User: The target is a DUF1127 domain-containing protein from Rhodobacterales.

Target sequence: MAYLATRHAPSLSFAERLGEMKSHLTAAIKARRVYQRTFDELNSLSDRELADLGIARSNLRNIALEAAYGRYA

Starting nanobody, numbered sequentially: QVQLQESGGGLVQAGGSLRLSCAASGRISGIGYIGWFRKAPGKEREFVAAIFLKIGLPYYADSVKGRFAFSRDNAKNTVYLQMNSLKPEDTAVYYCVAKYPSSDGYSDAPRNKYWGQGTQVTVSS

Model: All structures and binding effects discussed here are computed predictions, not laboratory measurements.

User: What happens when the binder changes G to K at position 32, F to M at 52 and D to W at 108?

Model: Predicted binding is much weaker, with no reliable pose. F52 in CDR2 originally rests against target L42 and L45, while G32 only grazes the target and D108 makes no consistent contact. Losing that aromatic ring may matter, though the mutations cannot be separated.

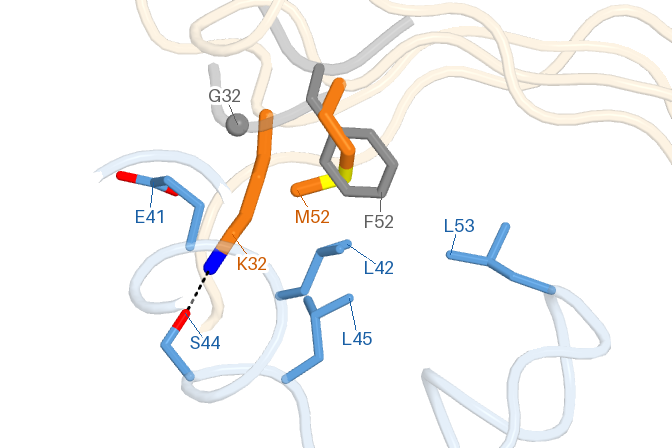
F to M at 52 and G to K at 32 near target E41, L42 and L45, with old side chains gray, new ones orange and target residues blue. Dashes in these pictures mark polar contacts in a single prediction; some don't hold up in repeat predictions, and the text doesn't count them.

User: What about K to R at position 54, L to I at 57 and K to N at 99?

Model: Predicted affinity falls. R54 gains a salt bridge to target E41, and I57 packs against target A67. However, CDR3 position 99 trades its packing and salt bridge with target E49 for a hydrogen bond, which may outweigh those gains.

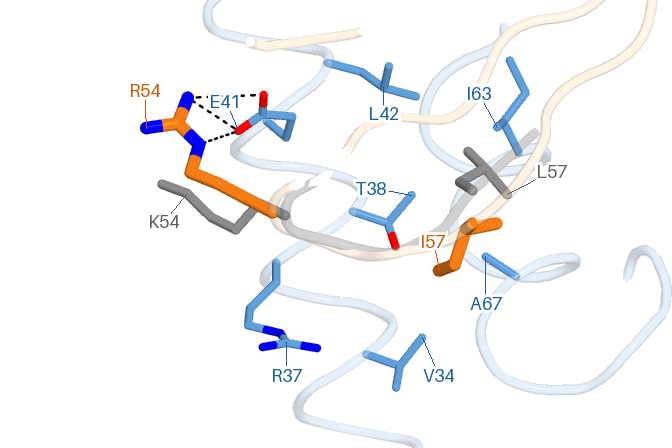
L to I at 57 and K to R at 54 near target E41 and A67.

User: And I to D at position 55, G to W at 105 and D to T at 108?

Model: This candidate is far inferior by the score and cannot be placed confidently. Of the three original residues, only I55 has steady contacts, against target R37, T38 and E41. Aspartate offers less nonpolar surface and could repel that glutamate.

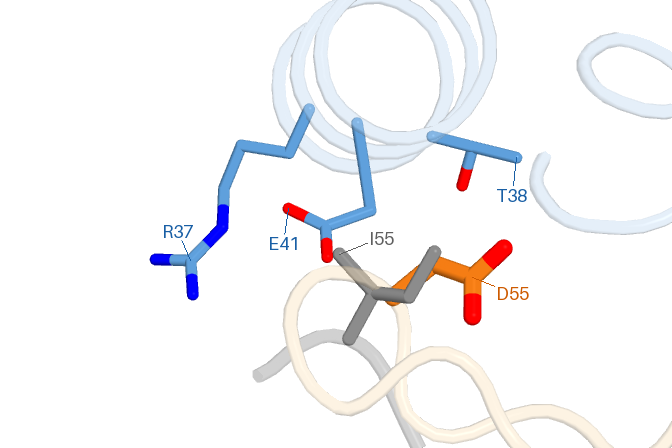
I to D at 55 near target R37, T38 and E41, with the variant overlaid on the earlier pose.

User: How about G to V at position 32, L to D at 57 and D to G at 108?

Model: These mutations are predicted to impair binding severely, leaving the pose uncertain. L57 lightly touches target T38, L42, I63 and A67, a mostly hydrophobic patch where a carboxylate would probably be costly to bury.

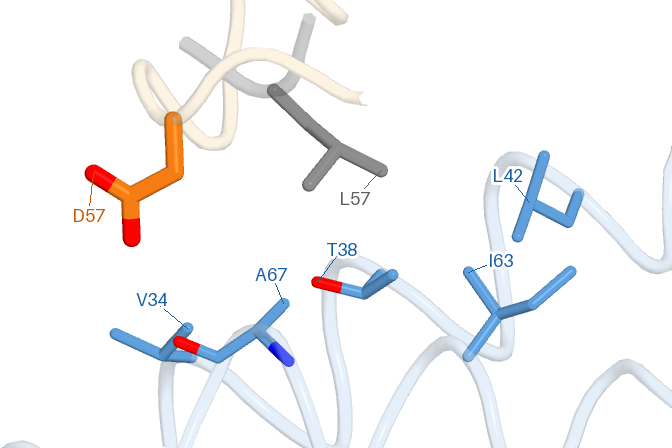
L to D at 57 near target T38, L42, I63 and A67.

User: What follows from Y to V at position 33, K to Y at 54 and S to T at 102?

Model: Predicted affinity drops sharply, and no dependable pose emerges. Y33 in CDR1 lies against target L53, which valine may be too short to reach. K54 and S102 have only marginal contacts to lose.

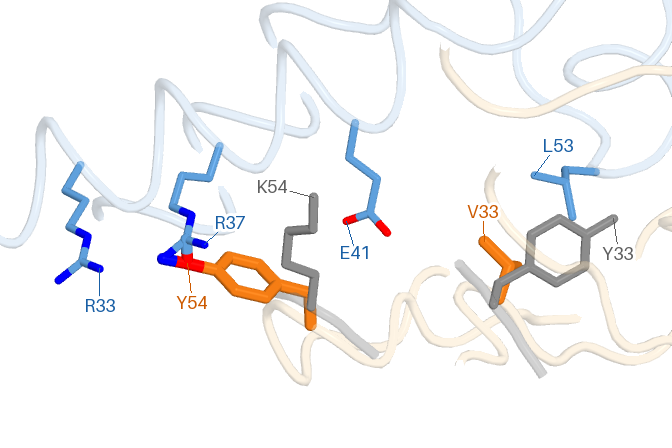
K to Y at 54 and Y to V at 33 near target R37, E41 and L53.

User: What about I to V at position 55, A to S at 109 and P to D at 110?

Model: Predicted binding is stronger, so this becomes the baseline. V55 keeps the packing against target R37 and E41 but loses T38. S109 makes no steady contact, and D110 brushes target R48. Meanwhile, the binder's unchanged Y106 gains packing and a hydrogen bond with target E41, plus a backbone hydrogen bond with target S44. The benefit may come indirectly, from CDR3 settling differently.

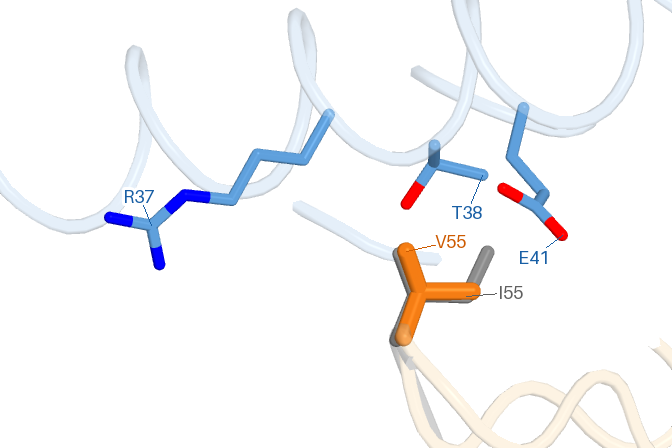
I to V at 55 near target R37, T38 and E41.

User: And L to F at position 57, K to R at 99 and P to Y at 101?

Model: The combination is predicted to improve binding and is carried forward as the baseline. F57 packs against target T38, I63 and A67, which leucine only skims, so the larger ring plausibly fills the patch better. R99 preserves the salt bridge to target E49. Y101 packs against and hydrogen-bonds to target E41, where proline has no steady contact, although binder Y106 stops packing there.

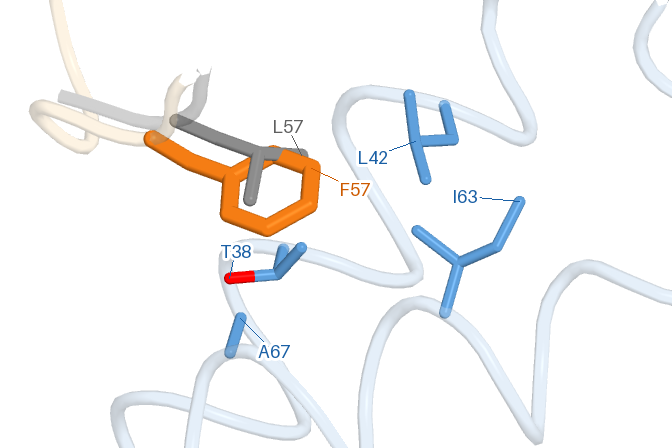
L to F at 57 near target T38, L42, I63 and A67.

User: How about F to L at position 57, Y to F at 106 and D to E at 110?

Model: Predicted binding is far weaker. L57 returns to glancing contact. F106 lacks the hydroxyl for bonding to target E41 and also loses tyrosine's contacts with target S44 and L45. In the baseline, D110 forms a salt bridge with target R48, whereas E110 sits near the like-charged target D52. Any of these could contribute.

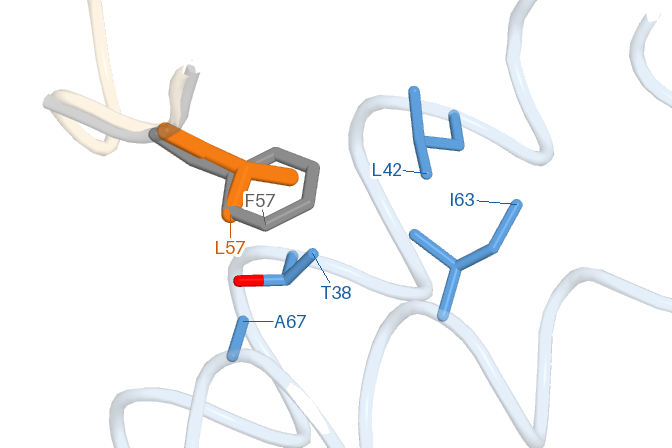
F to L at 57 near target T38, L42, I63 and A67.

User: What happens with R to Y at position 99, D to G at 104 and K to I at 113?

Model: This is predicted to weaken binding greatly, and the pose is unresolved. In the baseline, R99 pairs with target E49, and K113 with target E49 and D52. Removing both positive charges probably leaves that acidic patch without partners.

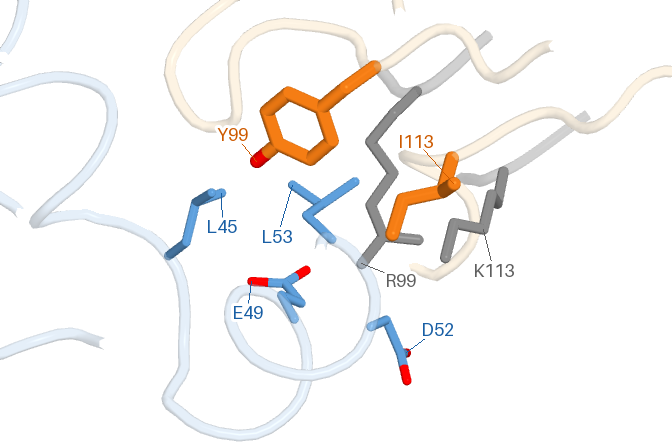
R to Y at 99 and K to I at 113 near target E49 and D52.

User: And F to L at position 52, F to Y at 57, R to Y at 99 and D to E at 108?

Model: Predicted affinity falls steeply. L52 no longer reaches target L45, Y57 loses target T38, and E108 drops aspartate's hydrogen bond to target S46. Y99 packs against target L45 and E49 but cannot form a salt bridge. New packing elsewhere apparently fails to compensate.

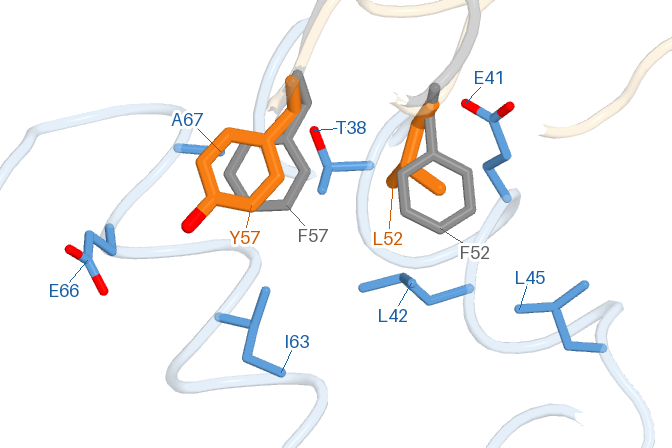
F to Y at 57 and F to L at 52 near target T38, L42, L45, I63 and A67.

User: What about Y to H at position 33, Y to I at 59, G to M at 105 and Y to W at 106?

Model: By the score, this candidate is markedly inferior. H33 keeps tyrosine's hydrogen bond to target E49 but loses its packing on E49 and L53. I59 retains target I55 but not I63, and neither M105 nor W106 makes steady contact. The three tyrosines seem to supply a fit that their replacements lack.

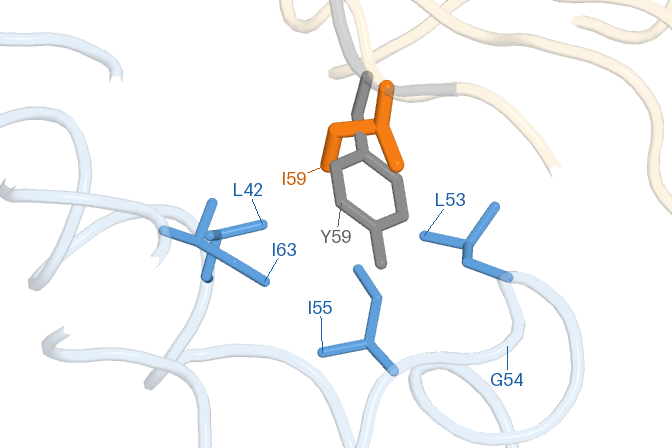
Y to I at 59 near target I55 and I63.

User: How about F to K at position 57, Y to Q at 59 and D to G at 104?

Model: Predicted binding is much weaker, without a trustworthy pose. F57 and Y59 together cover target I55, I63 and A67, a nonpolar surface that flexible, polar side chains probably suit poorly.

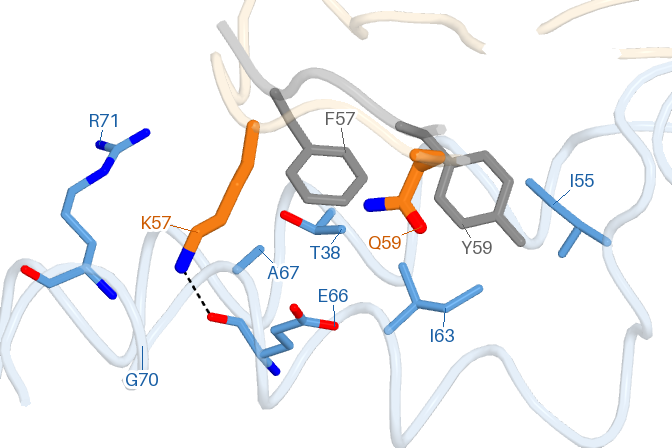
F to K at 57 and Y to Q at 59 near target I55, I63 and A67.

User: And G to E at position 32, Y to F at 33 and R to Y at 99?

Model: These are predicted to impair binding heavily, and the pose shifts. F33 leaves target E49 and L53 for L25, while E32 and Y99 find no steady partner. Losing both the hydroxyl and the positive charge that engage target E49 may release the binder from its site.

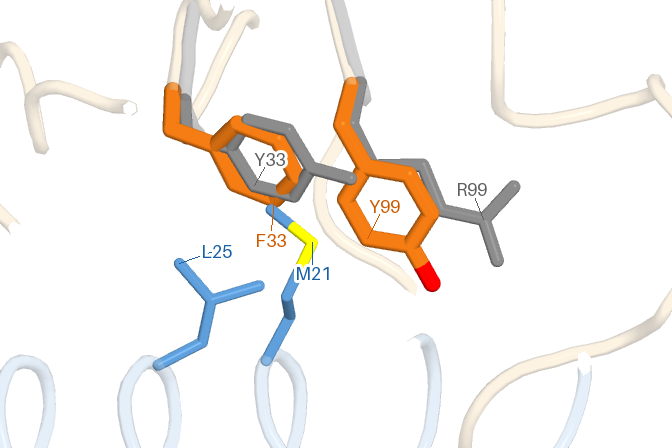
Y to F at 33 and R to Y at 99 with target M21 and L25, the old binder overlaid on the new pose.

User: What follows from G to E at position 105, Y to W at 106 and S to T at 107?

Model: Predicted affinity falls a long way. None of the new residues holds a contact, so Y106's links to target E41, S44 and L45 disappear. Binder framework residue F37 also loses target D52 and L53. Bulkier side chains may disturb this stretch of CDR3.

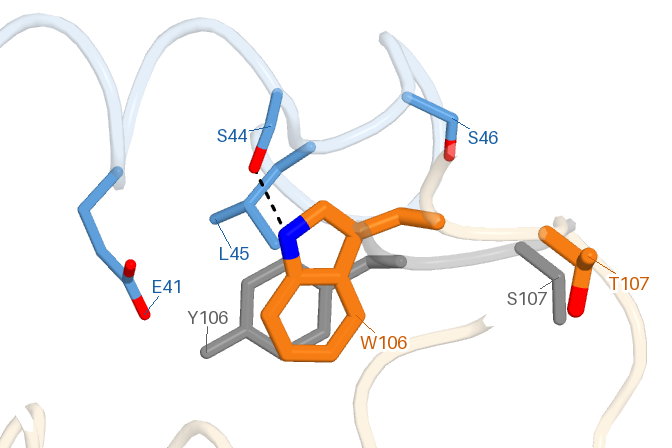
Y to W at 106 and S to T at 107 near target E41, S44, L45 and S46.

User: What about I to T at position 28, G to Q at 32, G to D at 56 and S to P at 102?

Model: This candidate is predicted to strengthen binding and becomes the baseline. Where glycine only grazes target E41, Q32 packs against it and hydrogen-bonds to its side chain, its backbone and target S44. An amide can both donate and accept hydrogen bonds, which suits this spot, although binder Y106 loses its own bond to E41. The other three positions make no steady contact before or after, but could contribute through loop shape.

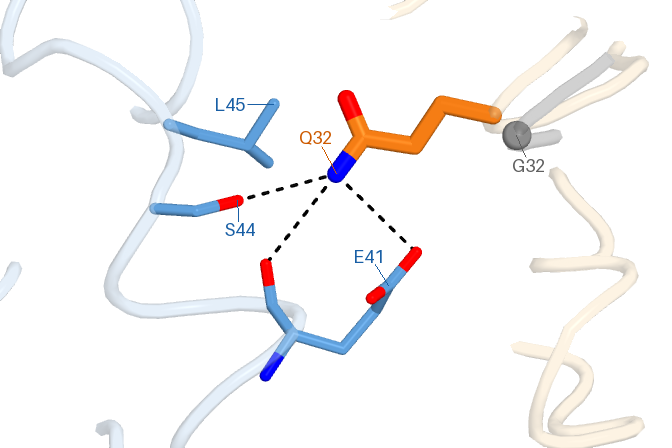
G to Q at 32 near target E41, S44 and L45.

User: And F to N at position 57, Y to L at 59 and K to N at 113?

Model: Predicted binding is far weaker, and no convincing pose remains. The mutations remove both rings covering target I63 and the charge that pairs with target E49 and D52, so either loss could be responsible.

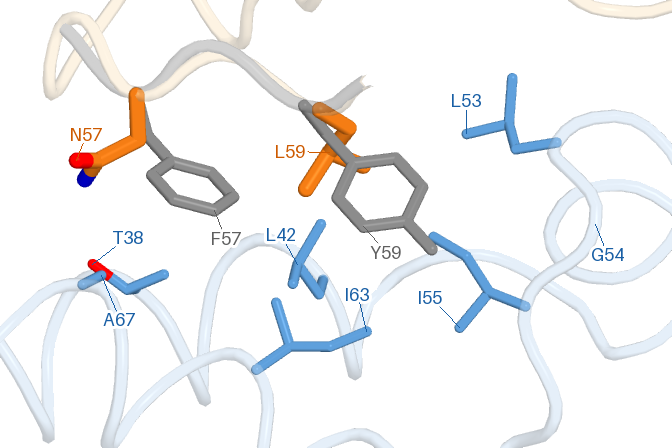
F to N at 57 and Y to L at 59 near target I55, I63 and A67, with the variant overlaid on the earlier pose.

User: Which design is best overall?

Model: The baseline carrying T28, Q32, V55, D56, F57, R99, Y101, P102, S109 and D110 is far superior to the start by the score, with a confidently predicted interface.

Its sequence: QVQLQESGGGLVQAGGSLRLSCAASGRTSGIQYIGWFRKAPGKEREFVAAIFLKVDFPYYADSVKGRFAFSRDNAKNTVYLQMNSLKPEDTAVYYCVARYYPSDGYSDSDRNKYWGQGTQVTVSS

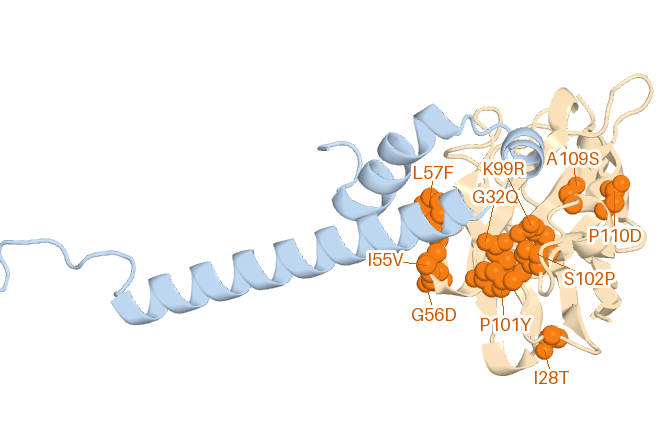
The final complex, with the target pale blue, the binder pale orange and side chains differing from the start as orange spheres.

User: What does this target want from a binder?

Model: The predictions favor aromatic cover for its hydrophobic surface: binder F52 over target L42, L45 and L53, Y33 and F47 against L53, and F57 and Y59 across I55, I63 and A67. A compact nonpolar residue at binder position 55 suits target R37 and E41.

They also favor positive charges at binder positions 99 and 113 for target E49 and D52, supported by hydrogen bonds from Y33 and S109. Around target E41, they favor neutral side chains that both pack and hydrogen-bond, as Q32 and Y101 do.

Avoid charge at binder position 57, aspartate at 55, removing the positive charges at 99 and 113, and replacing the rings at 33, 52, 59 or 106. Each appears only in candidates with weaker predicted binding, though always alongside other mutations, so the individual effects remain inferences.